# Fitting a nanobody to sporulation protein YqfC

The starting design is a 120-residue nanobody that sits against strands and loops of sporulation protein YqfC from a Clostridiales bacterium.

Target: MNKKNDLKKDISDAFEIPKEIVLDMPFISLRGNNEAVVENYKGIIEYSSEKIRINTTIGILKFTGSKLAIKCIDLNNIIIIGCISQMEFL

Starting binder: QVQLQESGGGLVQPGGSLRLSCAASGLTSSINLTSWYRQAPGKERELVATTISGADYTQYADSVKGRFTISRDNAKNTVSLQMNSLKPEDTAVYYCNLRGVSDGESGNYWGQGTQVTVSS

Modelled complex:
Amino acid sequence: MNKKNDLKKDISDAFEIPKEIVLDMPFISLRGNNEAVVENYKGIIEYSSEKIRINTTIGILKFTGSKLAIKCIDLNNIIIIGCISQMEFL
Amino acid sequence: QVQLQESGGGLVQPGGSLRLSCAASGLTSSINLTSWYRQAPGKERELVATTISGADYTQYADSVKGRFTISRDNAKNTVSLQMNSLKPEDTAVYYCNLRGVSDGESGNYWGQGTQVTVSS
């Protein structure tokens, strides 16, 4: 690698995501396809046995599946249980 | 802008009852998450009960199950907490928390709190 390519990499690193945005990001943990923990959620937009939509700082997090339910909610966490077939950011 | 107004706190003897209310204005969504939290002096805020409007969901802390009942009045945009068989350890400031949408933007809203004191 020559020095010009190294400088382009250094410039790219200067555009890292600011720390305050990273601290607000949702953290999603999955245990198999039966349980999801969503940390740092903003709210609930849709709740049914087939679809749950959760608002986050980086977009709407959608779970699709069957027998979906919210097991537990606290200040920062939502725990989703059921048979999760799909998870996507919209 | 969502505004929350809590009411119904007060002083009551052990074994007595109180009904807290949380009235919301400024919501634009039919789905919202409404919770009651409480905080005693020197302790962390703890979840008491949760409901989701537009769904048949309730959640209670183990310490209040069978004694407290959360309910909704959708016509008045009001969530209530019926507190029966009150104990001194239920003494705390009770806060209404709502997560919903106002003017297309999700928000996390808190009331100012209402004091519940259970003493003999």

All structures and outcomes here are computed rather than measured, each effect reflecting how a predicted interface is rated. Numbering is sequential along each chain, not an antibody scheme.

Binder I31 and L33 in CDR1, with I52, A55 and Y57 in CDR2, cover a hydrophobic target patch of Y41, I44, I45, Y47, I70 and I73. Binder Q59 and R99 hydrogen-bond to the target backbone, binder S106 reaches target N55, and framework Y37 and W110 meet target L75. Each mutant is compared with the template, the best design so far.

## The hydrophobic patch and its rim

Binder A55 touches target Y47, R99 bonds to the target backbone at Y41 and L75, S106 bonds to target N55, and G107 grazes target K42. If we make A to N at position 55, R to E at 99, S to T at 106 and G to D at 107, do we lose predicted affinity?

Result: Yes, predicted affinity falls sharply, and no reliable pose emerges. Glutamate probably cannot replace arginine as a hydrogen-bond donor, though no mutation is isolated.

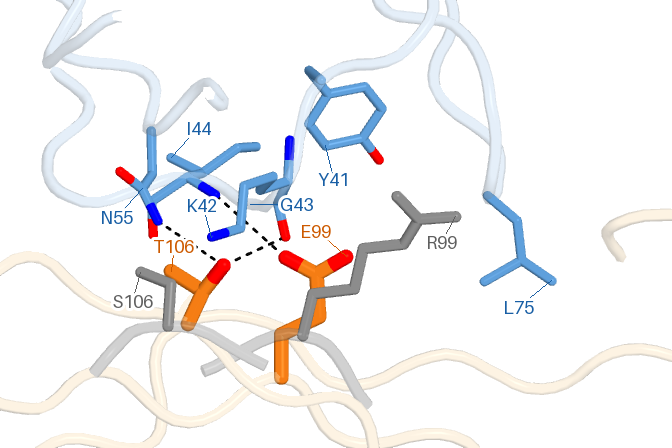
R to E at 99 and S to T at 106 near target Y41, N55 and L75, with old side chains gray, new ones orange and target residues blue. Dashes in these pictures mark polar contacts in a single prediction; the text follows the consensus of the predictions, so the two can differ.

Binder L33, I52 and Y57 cover the patch, beside R99's backbone bonds. Imagine L to D at position 33, I to A at 52, Y to E at 57 and R to Q at 99. How would predicted affinity compare?

Result: It is computed to be lower, with an uncertain pose. Burying two acids against hydrophobic residues is a plausible cost.

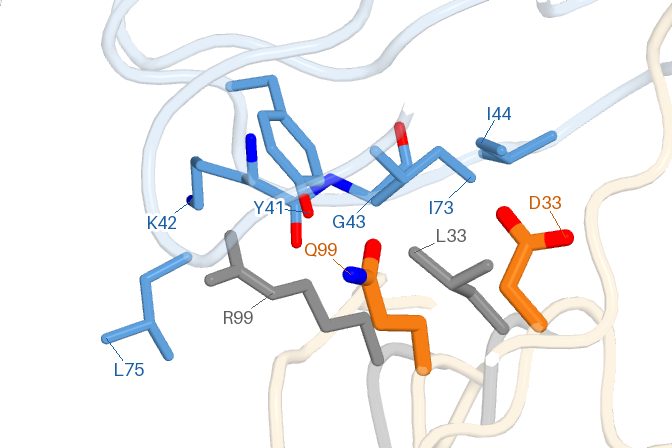
R to Q at 99 and L to D at 33, overlaid on the template's pose, near target Y41, I44 and I73.

Binder I31 touches target I44 and I45, A55 and Y57 share target Y47, and S106 bonds to target N55. Is combining I to F at position 31, A to L at 55, Y to D at 57 and S to N at 106 an improvement or a regression?

Result: A large predicted regression, without a dependable placement. Trading the ring at 57 for a charge may contribute.

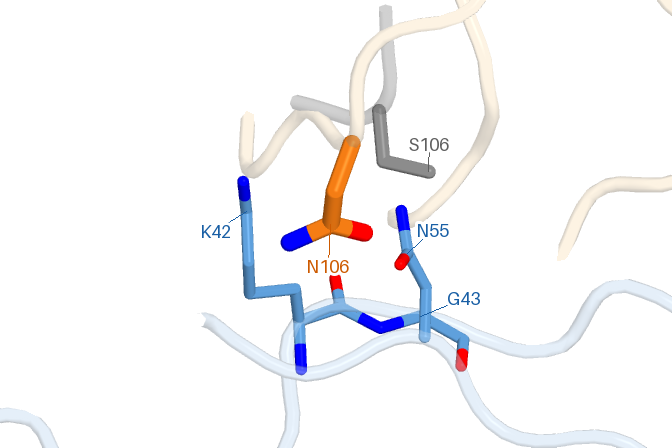
S to N at 106, overlaid on the template's pose, near target K42 and N55.

Binder T50 brushes target I73, while R99 and S106 supply hydrogen bonds. Is T to S at position 50, with R to D at 99 and S to Y at 106, an upgrade?

Result: No, it is a steep predicted downgrade, and the pose is unresolved. The acid and the bulky ring could each disrupt those bonds.

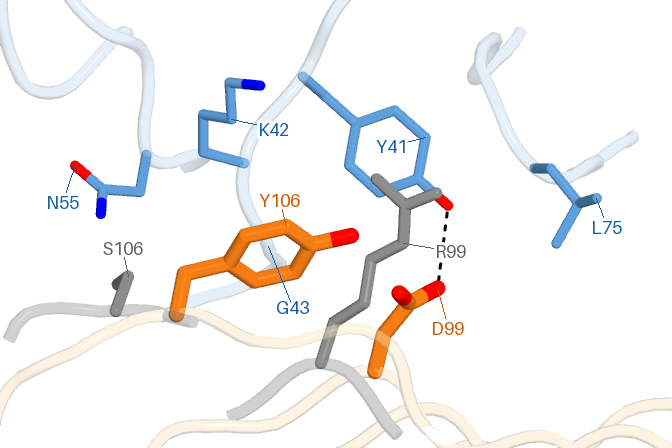
R to D at 99 and S to Y at 106 near target Y41, N55 and L75.

Binder L33 and I52 share target I44, A55 meets target Y47, and R99 lies against target Y41. If we make L to S at position 33, I to E at 52, A to Q at 55 and R to Y at 99, do we lose predicted affinity?

Result: Yes, modelled affinity drops heavily, leaving no trustworthy pose. Three polar replacements probably suit the greasy patch poorly.

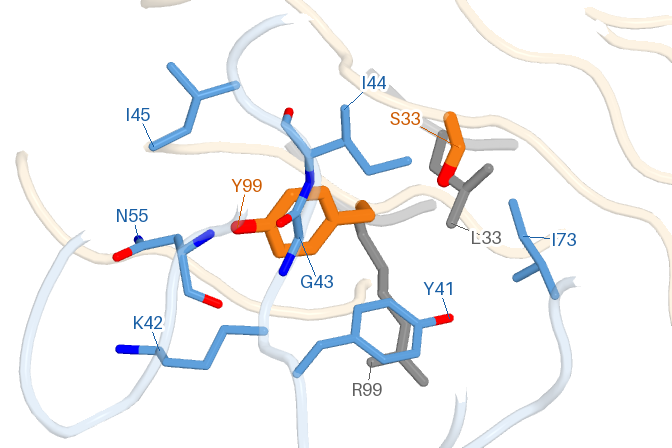
R to Y at 99 and L to S at 33, overlaid on the template's pose, near target Y41, I44 and I73.

Binder L33 and Y57 share target I73, A55 touches target Y47, and R99 bonds to target Y41 and L75. Imagine L to I at position 33, A to G at 55, Y to F at 57 and R to K at 99. How would predicted affinity compare?

Result: It is predicted to be higher, and this mutant becomes the template. Binder I33 and F57 keep their partners, K99 retains the bond to target L75, and G55 loses contact. Binder I31 gains target E46, and T50 settles against target I73. These conservative changes may refine the fit, but none earns individual credit.

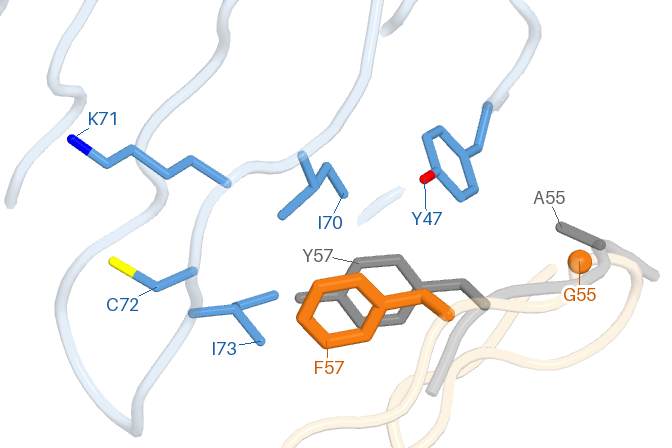
Y to F at 57 and A to G at 55 near target Y47, I70 and I73.

## The polar edges

Binder S102 has no stable target contact. Is S to N at position 102 an improvement or a regression?

Result: Neither; it is predicted to perform on par, so the template stays. Binder N102 also finds no partner, which likely explains the tie.

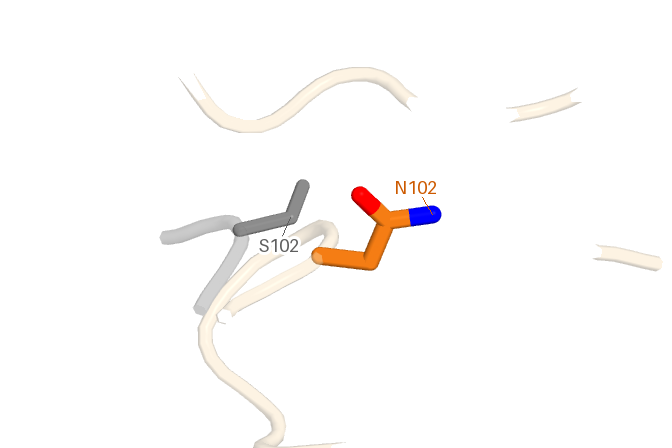
S to N at 102, with no target residue close enough to draw.

Binder S106 rests on target K42 and bonds to target N55. Is S to T at position 106 an upgrade?

Result: No, the prediction is a sideways move, and serine stays. Threonine keeps both contacts, presumably because it is also small and carries a hydroxyl.

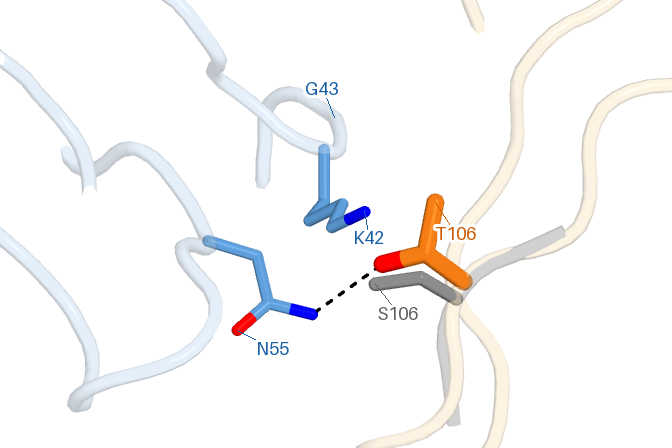
S to T at 106 near target K42 and N55.

Binder Q59 touches target C72 and bonds to the backbone of target I73. If we make Q to M at position 59, do we lose predicted affinity?

Result: Yes, computed affinity falls. Methionine touches both residues but loses the hydrogen bond, suggesting that the amide matters.

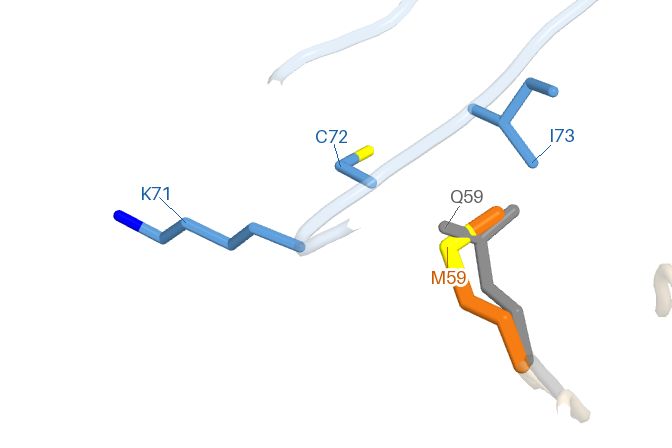
Q to M at 59 near target C72 and I73.

Binder V101 leans on target G43 and N55. Imagine only V to L at position 101. How would predicted affinity compare?

Result: Expected affinity is roughly unchanged, and valine stays. Leucine makes no lasting contact, and binder I31 loses target I45. The contacts do not explain the tie.

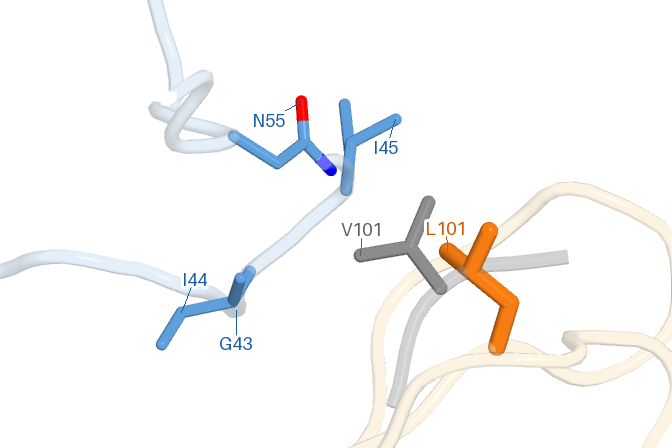
V to L at 101 near target G43, I45 and N55.

Binder S106 contacts target K42 and N55. Is S to Q at position 106 an improvement or a regression?

Result: A predicted improvement, carried into the template. Glutamine keeps the bond to target N55, nestles against it and adds a bond to the backbone of target K42. Its longer amide side chain apparently bridges the two.

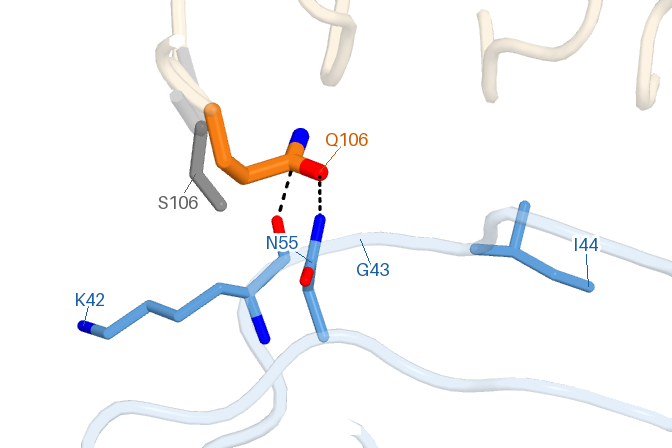
S to Q at 106 near target K42 and N55.

Binder Q106 makes that bridge, while T34 and G54 lack regular target contacts. Is T to M at position 34, with G to L at 54 and Q to S at 106, an upgrade?

Result: No, it is a major predicted downgrade with no clear pose. Serine undoes the previous gain, and the two larger side chains may distort the binder's loops.

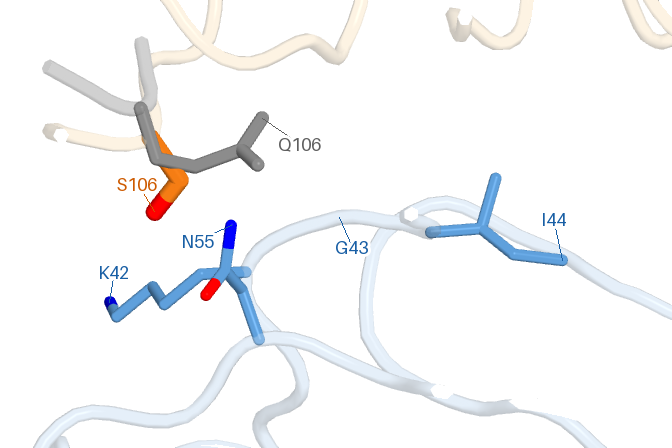
Q to S at 106, overlaid on the template's pose, near target K42 and N55.

Binder Q106 bonds to target K42 and N55. If we make Q to L at position 106, do we lose predicted affinity?

Result: Yes, predicted affinity falls a long way. Leucine touches both residues but bonds to neither, so packing alone seems insufficient here.

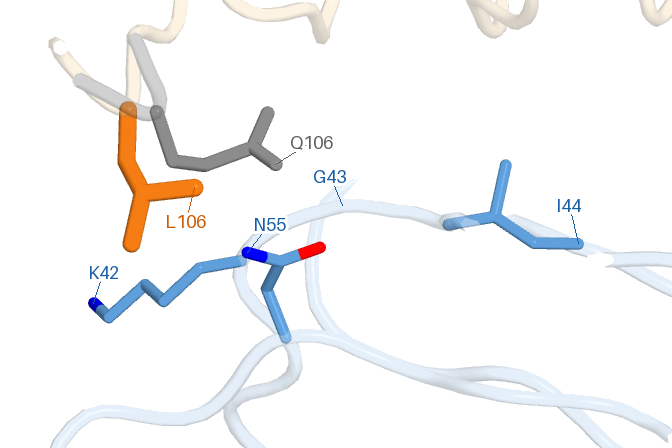
Q to L at 106 near target K42 and N55.

## The CDR3 loop and its surroundings

In this template, binder V101 and S102 lack stable contacts, while Q106 bridges target K42 and N55. Imagine V to S at position 101, S to N at 102 and Q to S at 106. How would predicted affinity compare?

Result: Modelled affinity is higher, giving a new template. Binder S101 touches target G43, and S106 now makes both bridging bonds. The backbones of binder N102 and G104 bond to target N55, while binder D103 forms a salt bridge with target R53 and rests on target I60. Binder I31 and K99 lose packing against target E46 and L75, respectively.

The loop probably resettles as a unit, since N102 alone is neutral and S106 trails glutamine in the earlier setting.

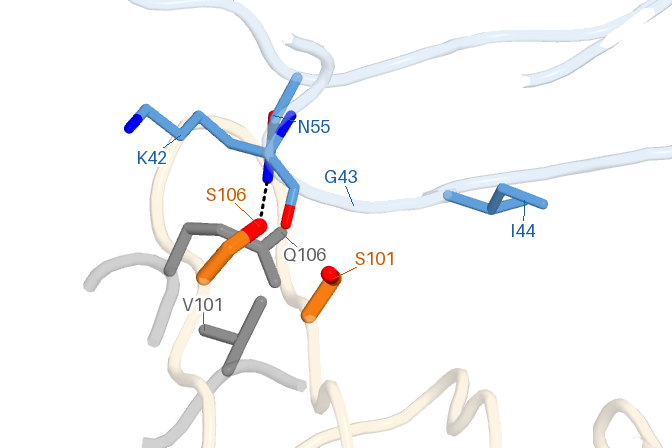
Q to S at 106 and V to S at 101 near target K42, G43 and N55.

Binder S29 has no steady partner, S101 touches target G43, D103 pairs with target R53, and E105's backbone bonds to target N55. Is combining S to G at position 29, S to N at 101, D to S at 103 and E to V at 105 an improvement or a regression?

Result: A predicted regression. Binder N101 gains a bond to the backbone of target I44, but the salt bridge and three backbone bonds to target N55 disappear, probably outweighing it.

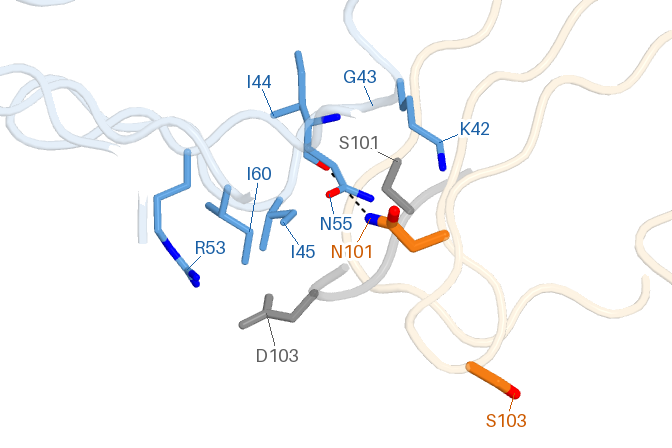
S to N at 101 and D to S at 103 near target I44, R53 and N55.

Binder F57 covers target Y47, I70 and I73, Q59 bonds to target I73, and S101 and D103 meet target G43 and R53. Is F to W at position 57, with Q to K at 59, S to W at 101 and D to W at 103, an upgrade?

Result: No, it is a severe predicted downgrade without a credible pose. Three tryptophans may crowd the interface, and the salt-bridging acid is gone.

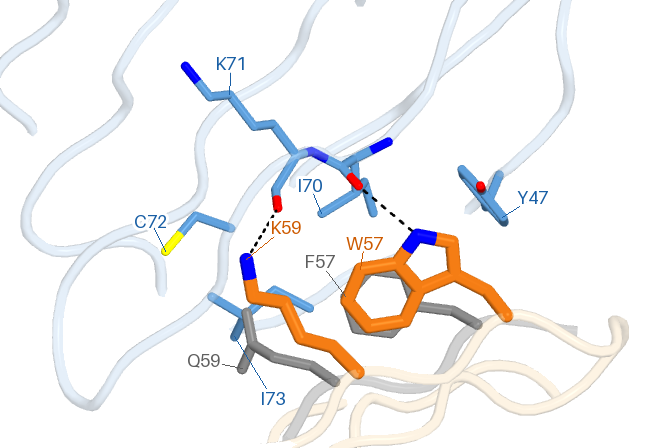
F to W at 57 and Q to K at 59 near target Y47, C72 and I73.

Binder I33 sits against target Y41, I44 and I73, S101 touches target G43, and G104's backbone bonds to target N55. If we make I to T at position 33, S to F at 101 and G to N at 104, do we lose predicted affinity?

Result: Yes, computed affinity plunges. Binder T33 only grazes the patch. Binder F101 reaches target I45, but positions 102 to 104 lose their hold on target R53, N55 and I60. Thinner packing and a displaced loop may both contribute.

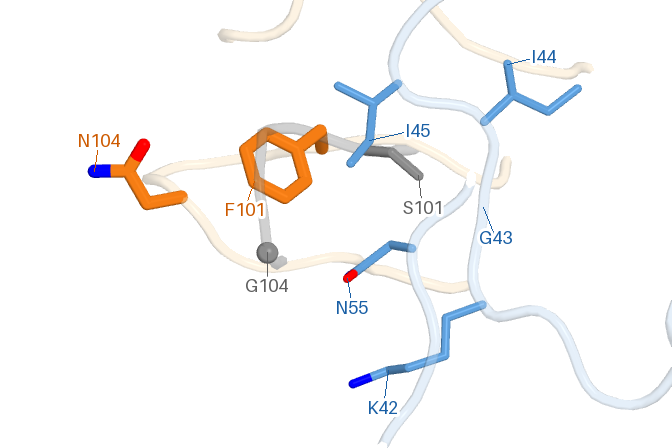
S to F at 101 and G to N at 104 near target G43, I45 and N55.

Binder D56 lacks a stable contact, K99 engages target Y41 and L75, and G104 bonds to target N55. Imagine D to E at position 56, K to G at 99 and G to D at 104. How would predicted affinity compare?

Result: It is expected to be far lower, and the pose is doubtful. Removing lysine likely costs an anchor, while replacing glycine may strain the loop.

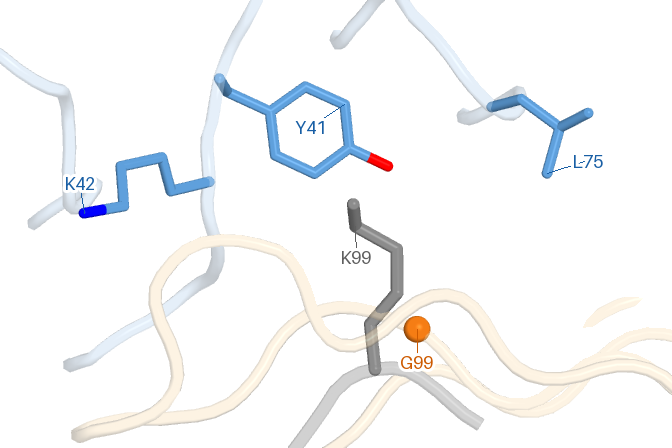
K to G at 99 near target Y41, K42 and L75.

Binder N102 bonds through its backbone to target N55. Is N to H at position 102 an improvement or a regression?

Result: A predicted regression. Histidine holds no contact, and binder D103 loses target R53 and I60. The side chain at 102 may therefore help shape the loop and position its neighbor.

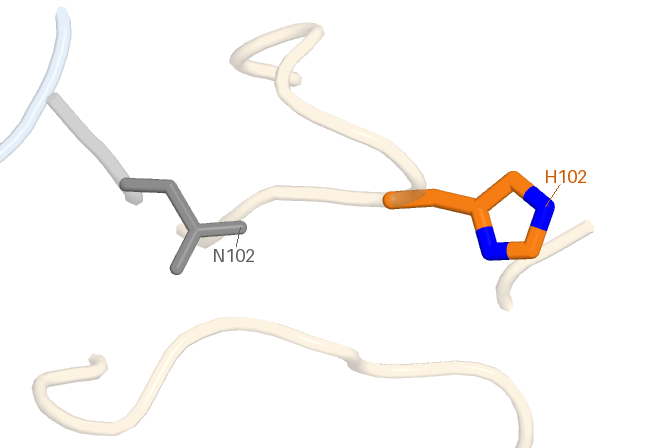
N to H at 102, with the template overlaid on the mutant's pose and no target residue close enough to draw.

## The whole interface

The best design is the template with the resettled CDR3. It carries L to I at position 33, A to G at 55, Y to F at 57, R to K at 99, V to S at 101 and S to N at 102. Its predicted binding is far better than the start's, and its modelled interface is confident.

Final binder: QVQLQESGGGLVQPGGSLRLSCAASGLTSSINITSWYRQAPGKERELVATTISGGDFTQYADSVKGRFTISRDNAKNTVSLQMNSLKPEDTAVYYCNLKGSNDGESGNYWGQGTQVTVSS

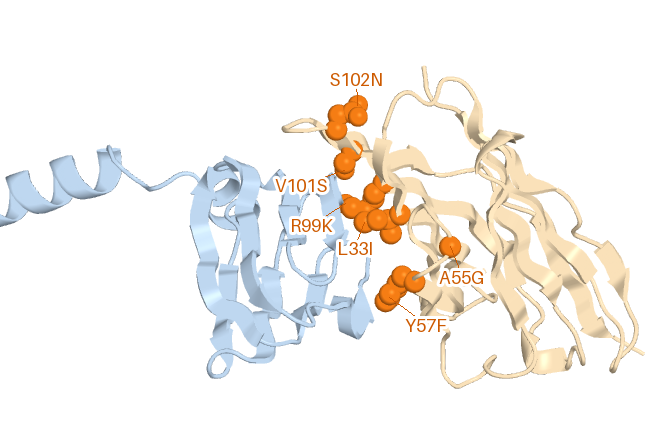
The final complex, with the target pale blue, the binder pale orange and side chains that differ from the start as orange spheres.

The predictions favor hydrophobic binder residues I31, I33 and F57 over the target's patch, with framework W110 against target L75. Around them, they favor side chains that bond to the target backbone: glutamine at 59 and a long, basic residue at 99.

In CDR3, the favored arrangement combines small S101, N102, acidic D103 facing target R53, and flexible G104, with the loop's backbone bonding to target N55. Binder position 106 does best with a hydrogen-bonding side chain, serine or glutamine depending on the surrounding loop.

Single mutations argue against methionine at 59, histidine at 102 and leucine at 106. Less directly, the combined mutants' predictions argue against charged or polar replacements over the patch, acids or glycine at 99, and bulky aromatics in CDR3.